An antibody Fv against a FeoA family protein

The starting design is an antibody Fv that sits across the strands and neighboring helices of a FeoA family protein from Dethiosulfovibrio. All structures are computed, and each effect comes from comparing predicted interface scores, not from measurement.

Target: MQNSRSMSICPSGTKGLVLVIDGGNCMRNRLADMGVFPGALVEVLRNEGGPVLLKVGSGRLALGRQMAERIMIA

Starting design: VH: EVQLVQSGAEVKKPGESLRISCKGSGYSLTSSLIEWVRQMPGKGLEWMGDINMGSGSTTYSPSFQGHVTISADKSISTAYLQWSSLKASDTAMYYCARDSVRYFDGFAYWGQGTLVTVSS VL: DIVMTQTPLSLPVTPGEPASISCKSSQSLFLFPEMEDVLTWYLQKPGQSPQLLIYWNDKRASGVPDRFSGSGSGTDFTLKISRVEAEDVGVYYCQNFFLTPLTFGQGTKLEIK

Predicted structure:
């Protein structure tokens, strides 16, 4: 469906809403502690083959590509 | 080659405004974040914030939020750091830096620094 | 904010001897599940801009001699210089490159005694 896609394929500049995090409770809790949870508004600042740089709230963080693969964005 | 060239040293008085610049060259900056770092005399390095040269999106260290403004002019590959009203405590060396986008390798490229002196 | 704590803050060394600098972070810098630590090391020689030494905890930047190595994981990191040379004098900084603010350690001043 075209309403969601993995963060790992979102090009630089994508702004969207986190829909689902496909992972265990540890991963979801760590992401939530950094502000990444279903309903959060995020901006993919850079996705150029290395870690994904993500803006959330007033900060930004680096995400490994495998972690980014598990985050669905609308 | 990738270069970051900063504007020259500044001597200012308290209350004056100032904008210093960091011009990138040697490649496209559309995916780059230009980072600003302060070093007060005799002190360590402090990350101030950055700007995404493609989108204009800024991120500030809480210590500098509201005290400086980071901006850019993409057409000339230049980032700016500015103060509306300088204080003596703003006396410091200011660096710009960026990573190599491909390798995510920390601040691989640094400008030469801009010394800002604020005194009456 | 992730606090980066370096020890020692001052490191006098005899030329030819090894040196070791510790950096501890208040939070993990580990990219699970990629199993990589997003920690950088810099050297600022007297009168110069900082220069990148080590990125991703253990990868040497271009042109950095192999006497420099990084190790550790999670929250505990070490920079080692196998044999200190006179040109290694300066202040060494670790940095959190994982999550903003991208905080630096306090610096470790390496001097020849």
């Amino acid at each position: 469906m075209q309403n969601s896609r993995s963060m790992s394929i979102c090009p630089s500049g994508t702004k969207g809403l986190v829909l689902v995090i496909d992972g265990g409770n540890c991963m979801r809790n760590r992401l939530a502690d950094m502000g990444v949870f279903p309903g959060a508004l995020v901006e993919v600042l850079r996705n150029e083959g290395g870690p994904v740089l993500l803006k959330v709230g007033s900060g930004r963080l680096a995400l490994g590509r495998q972690m980014a693969e598990r985050i669905m964005i609308a | 080659e990738v270069q970051l060239v900063q504007s020259g040293a500044e001597v200012k008085k308290p209350g004056e405004s100032l904008r210093i610049s960091c011009k990138g060259s040697g490649y496209s900056l559309t995916s780059s974040l230009i980072e600003w770092v302060r070093q007060m005399p005799g002190k360590g390095l402090e990350w101030m914030g950055d700007i995404n040269m493609g989108s204009g999106s800024t991120t500030y260290s809480p210590s500098f939020q509201g005290h400086v403004t980071i901006s850019a002019d993409k057409s000339i590959s230049t980032a700016y750091l500015q103060w509306s009203s300088l204080k003596a405590s703003d006396t410091a060396m200011y660096y710009c830096a960026r990573d190599s986008v491909r390798y995510f390798d920390g601040f691989a490229y640094w400008g030469q620094g801009t010394l800002v002196t604020v005194s009456s | 904010d992730i606090v980066m704590t370096q020890t020692p803050l001052s490191l006098p060394v005899t030329p030819g001897e090894p040196a070791s600098i510790s950096c501890k972070s208040s939070q993990s810098l580990f990219l699970f599940p990629e199993m990589e630590d997003v920690l950088t090391w810099y050297l600022q020689k007297p009168g110069q801009s900082p220069q990148l030494l080590i990125y991703w905890n253990d990868k040497r930047a271009s042109g950095v001699p192999d006497r420099f190595s990084g190790s550790g994981s999670g929250t505990d990191f070490t920079l080692k210089i196998s044999r200190v040379e006179a040109e290694d004098v300066g202040v060494y900084y670790c940095q959190n490159f994982f999550l903003t603010p991208l905080t630096f350690g306090q610096g470790t001043k390496l001097e020849i005694k």

Numbering is sequential along each chain, and binder residues are labeled heavy or light. Heavy Glu35 and Asp50 form salt bridges with target Arg60, and heavy Asp99 forms one with target Arg46. Heavy Phe104 rests against target Pro51, Leu53 and Ala62. Light CDR-L3 makes backbone hydrogen bonds with the target strand at Arg60 and Ala62, while CDR-L1 reaches the helical residues Arg30, Arg65 and Gln66. This design is the initial running best.

Heavy Ser57→Asn is far inferior by the score. The serine only grazes target Glu43, Leu45 and Lys55, and the asparagine variant yields no reliable pose. The larger amide may not fit beside these strands, but no contacts are available to confirm this.

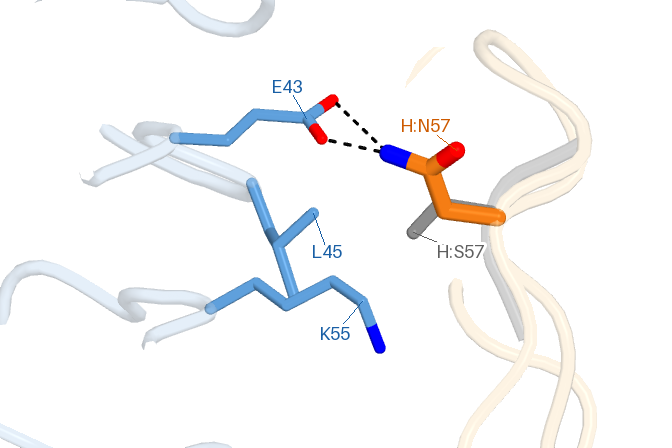
Heavy Ser57→Asn near target Glu43, Leu45 and Lys55, with the old side chain gray, the new one orange and target residues blue. Each close-up shows one of several predicted models, with close polar atoms joined by dashes; only those that persist from model to model count as bonds in the text.

With light Glu34→Ser/Leu102→Ile, the Fv is expected to be a weaker binder. The glutamate lies against target Gly64 and Gln66 and hydrogen-bonds to the backbone of Arg65 and Gln66, whereas the shorter serine merely brushes Gln66. Either residue at light 102 scarcely meets target Arg60. The lost bonds to the start of the helix are the likelier cause, although the mutations are not separated.

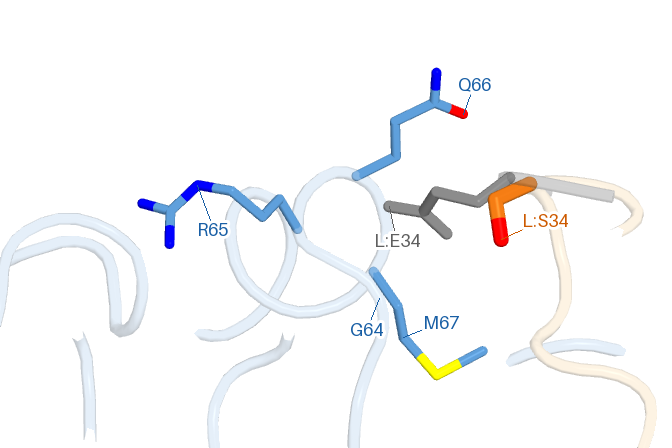
Light Glu34→Ser beside target Gly64, Arg65, Gln66 and Met67.

Heavy Asp99→Phe gives a variant expected to be a much weaker binder. The aspartate pairs with target Arg46, and with phenylalanine no dependable pose emerges. A bulky, uncharged ring cannot form that salt bridge and may also crowd the site.

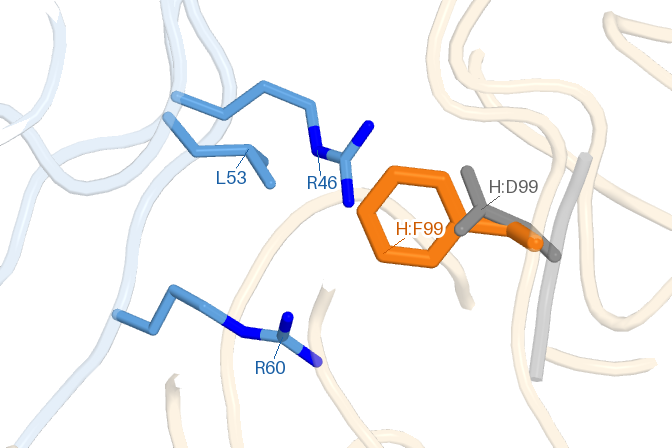
Heavy Asp99→Phe with target Arg46, Leu53 and Arg60.

The light Leu31→Phe variant is inferior by the score. Leucine contacts target Leu63, while phenylalanine extends to target Arg30, Leu31, Met34 and Met67 as well. A ring seems chemically suited to this largely nonpolar patch, and the contacts do not explain the decline. Touching more residues need not mean fitting better.

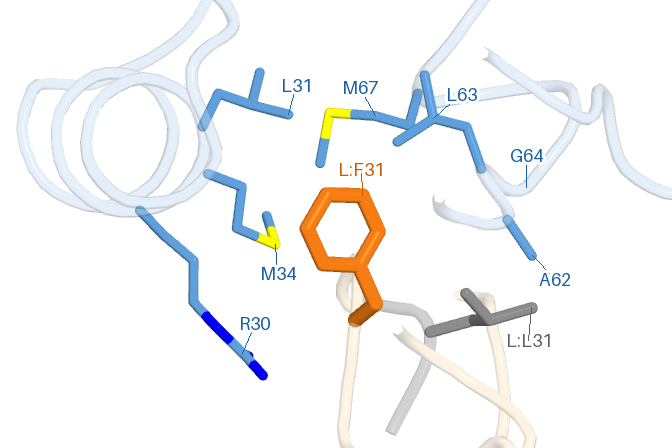
Light Leu31→Phe among target Arg30, Leu31, Met34, Ala62, Leu63, Gly64 and Met67.

Light Phe97→Leu is superior by the score and becomes the running best. Both side chains make only glancing contact with target Ala62, so no new interaction accounts for the gain. The smaller residue may help CDR-L3 settle against the target strand.

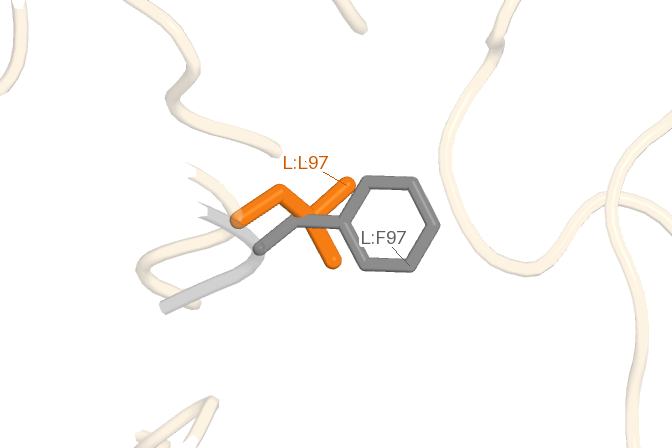
Light Phe97→Leu, with no target residue close enough to be drawn.

Heavy Leu33→Met is expected to make a stronger binder and is carried forward. Old and new residues both lie against target Arg60. Unbranched, flexible methionine may conform better to the arginine's aliphatic stem, though the contacts themselves show no difference.

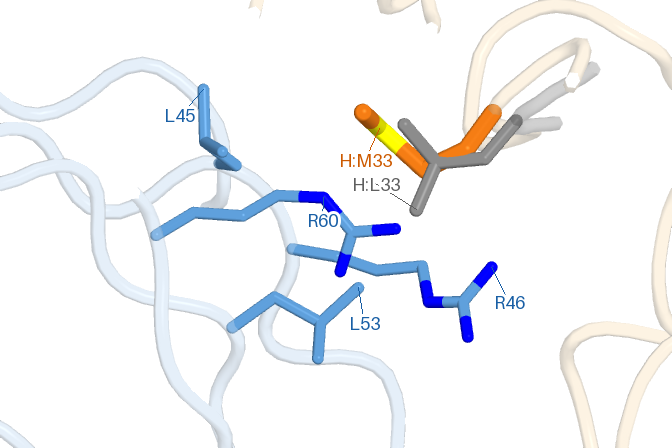
Heavy Leu33→Met with target Leu45, Arg46, Leu53 and Arg60.

The pair light Pro33→Gly/Phe98→Leu is superior by the score, and both mutations join the running best. Proline rests on target Gln66 and Met67, which glycine hardly reaches. At light 98, leucine gives up the ring's packing against target Arg30 and Met34 but retains the backbone hydrogen bond with Ala62. Less bulk or a freer CDR-L1 may ease the fit against the helices, but neither mutation can be credited alone.

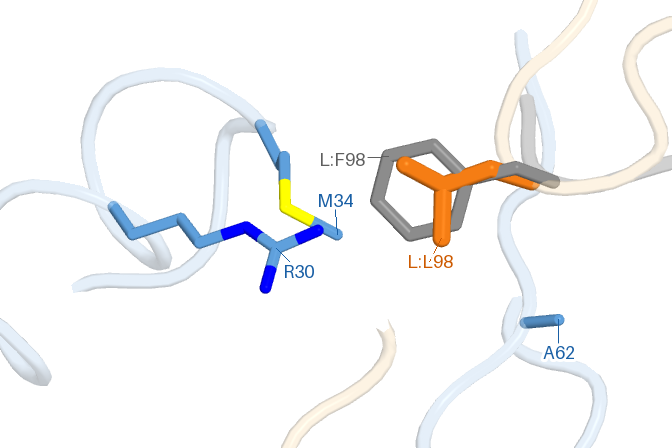
Light Phe98→Leu near target Arg30, Met34 and Ala62.

For heavy Ser32→Trp, the result is far inferior by the score. Tryptophan has no more hold on target Arg46 than the slight touch of serine, and heavy Val101 loses its packing against target Arg46 and Glu48. The large indole probably disturbs the neighboring CDR-H3 while supplying nothing in return.

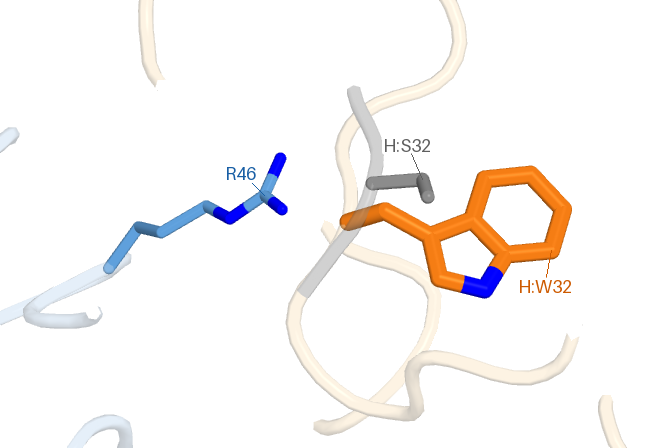
Heavy Ser32→Trp near target Arg46.

Heavy Asn52→Asp/Arg102→Lys is expected to be a weaker binder than the running best. At heavy 52, a hydrogen bond to the backbone of target Leu45 gives way to a salt bridge with Arg46, while neither residue at heavy 102 has a persistent target contact. Elsewhere, the heavy Asp99 bridge to target Arg46, the heavy Glu35 bridge to Arg60 and the heavy Ser31 hydrogen bond to Glu48 disappear. The added carboxylate may compete for Arg46 and unsettle the existing network.

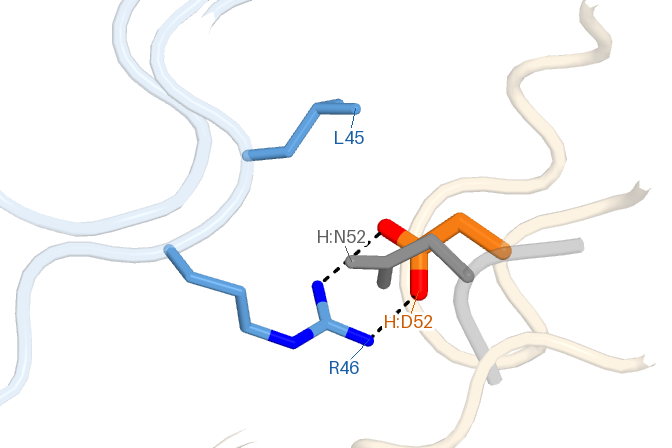
Heavy Asn52→Asp with target Leu45 and Arg46.

Combining heavy Asp99→Leu/light Leu99→Met gives a variant that is far inferior by the score. Light Met99 lies on target Leu61 as the leucine does, but heavy Leu99 loses the salt bridge to target Arg46 and finds no lasting partner. Heavy Glu35 also loses its bridge to target Arg60, and heavy Val101 its packing on Glu48. Removal of the charge is the probable cause, in line with the phenylalanine variant at heavy 99.

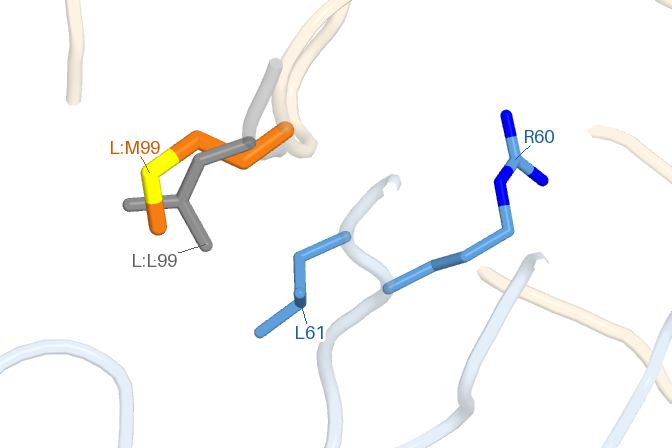
Light Leu99→Met beside target Arg60 and Leu61.

Light Phe32→Leu/Leu99→Met leaves the score about level and is not retained. Light Leu32 keeps the phenylalanine's contacts with target Arg30 and Met67, adds target Leu31 and Leu63, and makes a backbone hydrogen bond with Gly64. Light Met99 reaches target Met34 as well as Leu61, while heavy Thr59 loses a hydrogen bond to target Lys55. Methionine's tolerance here supports blaming the preceding decline on the loss of heavy Asp99.

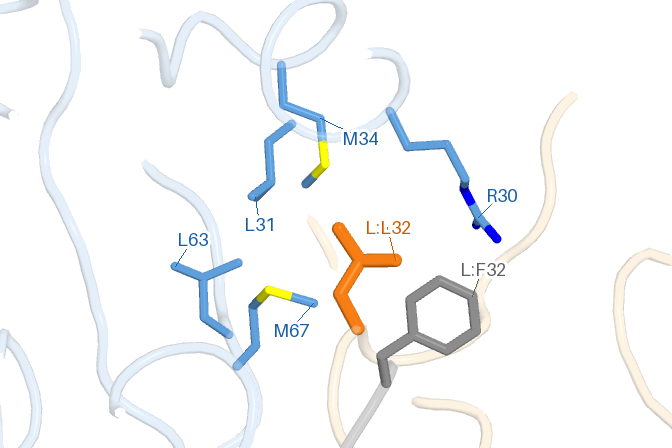
Light Phe32→Leu among target Arg30, Leu31, Met34, Leu63 and Met67.

On its own, light Phe32→Leu is comparable by the score, so phenylalanine stays. Leucine again spreads beyond target Arg30 and Met67, reaching target Leu31, Met34 and Leu63 and bonding through its backbone to Gly64. Heavy Ser57 gains a hydrogen bond to target Glu43. The nonpolar patch apparently accepts either side chain from this position, and the extra contacts bring no clear benefit.

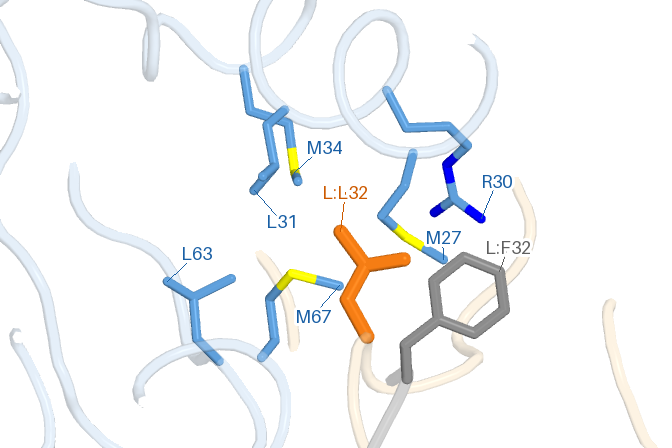
Light Phe32→Leu with target Met27, Arg30, Leu31, Met34, Leu63 and Met67.

The variant heavy Asp99→Pro/light Leu97→Ile is expected to be a far weaker binder. Proline reduces the salt bridge with target Arg46 to a faint touch, while light 97 remains marginal to target Ala62. Heavy Met33 shifts from target Arg60 to Leu45, and heavy Phe104 leaves target Leu53 and Ala62. New hydrogen bonds from heavy Ser55 and Ser57 to target Glu43 do not compensate. Isoleucine is not tested alone, but every replacement of heavy Asp99 accompanies a large decline, suggesting that its charge matters.

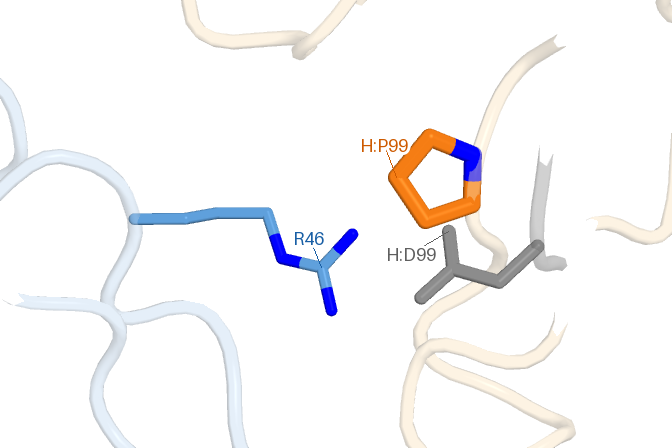
Heavy Asp99→Pro near target Arg46.

Heavy Gly54→Leu is expected to bind about as well as the running best and is not adopted. Glycine has no consistent target contact, whereas leucine reaches target Ser12, and heavy Ser55 and Ser57 gain hydrogen bonds to target Glu43. There seems to be room here, but a small polar partner offers leucine little nonpolar surface to bury.

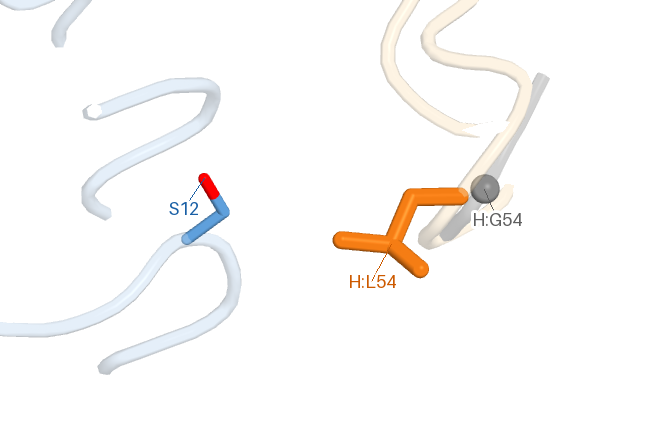
Heavy Gly54→Leu beside target Ser12.

The score is essentially unchanged by heavy Val101→Thr, and valine remains. Threonine, similar in shape, keeps the packing against target Arg46 but not Glu48. Heavy Asp50 gains packing on target Arg60 and heavy Ser55 a hydrogen bond to Glu43, while light Phe32 loses contact with target Arg30. These small shifts may simply offset one another.

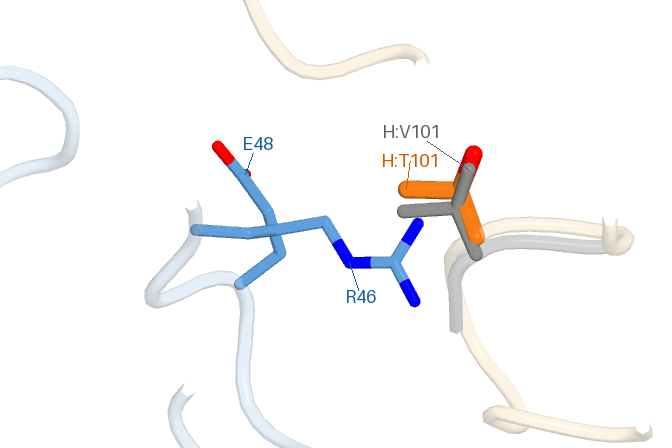
Heavy Val101→Thr with target Arg46 and Glu48.

Heavy Arg102→Lys alone is equivalent by the score and is not carried forward. Neither basic side chain engages the target steadily, and hydrogen bonds from heavy Ser55 and Ser57 to target Glu43 again appear without benefit. This points to heavy Asn52→Asp as the source of the decline when the two are combined.

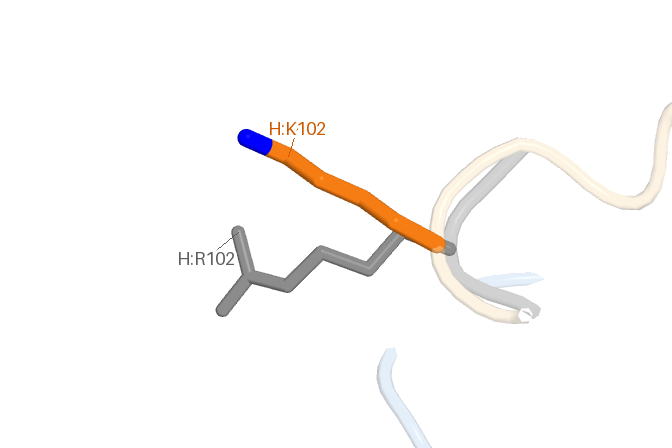
Heavy Arg102→Lys, with no target residue near enough to be drawn.

The overall best carries heavy Leu33→Met and light Pro33→Gly/Phe97→Leu/Phe98→Leu. It is far superior to the starting design by the score, and its interface is predicted with confidence.

Final design: VH: EVQLVQSGAEVKKPGESLRISCKGSGYSLTSSMIEWVRQMPGKGLEWMGDINMGSGSTTYSPSFQGHVTISADKSISTAYLQWSSLKASDTAMYYCARDSVRYFDGFAYWGQGTLVTVSS VL: DIVMTQTPLSLPVTPGEPASISCKSSQSLFLFGEMEDVLTWYLQKPGQSPQLLIYWNDKRASGVPDRFSGSGSGTDFTLKISRVEAEDVGVYYCQNLLLTPLTFGQGTKLEIK

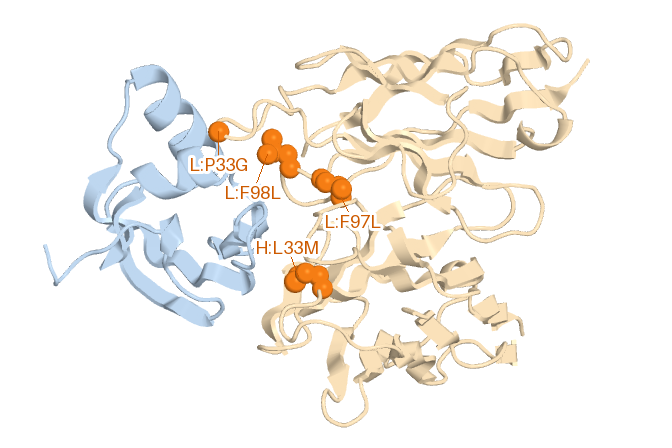
The whole final complex, with the target pale blue, the binder pale orange and side chains that differ from the start as orange spheres.

Against this target, the predictions favor carboxylates placed at the two strand arginines: heavy Asp99 for target Arg46, and heavy Glu35 and Asp50 for target Arg60, with heavy Met33 alongside. They favor neutral asparagine at heavy 52, bonded to the backbone of target Leu45, and probably glutamate at light 34, reaching the backbone of target Arg65. CDR-L3 keeps its backbone bonds to target Arg60 and Ala62, and heavy Phe104 covers target Pro51, Leu53 and Ala62, although that residue is never varied.

On the light side, the predictions prefer moderate nonpolar bulk: leucine at light 31 and 97, leucine at light 98 together with glycine at light 33, and either phenylalanine or leucine at light 32. They disfavor uncharged replacements for heavy Asp99, an additional acid at heavy 52, asparagine or tryptophan in place of the serines at heavy 57 and 32 respectively, and phenylalanine at light 31. Preserving the arginine network and refining the fit around it appears to count for more than adding contacts.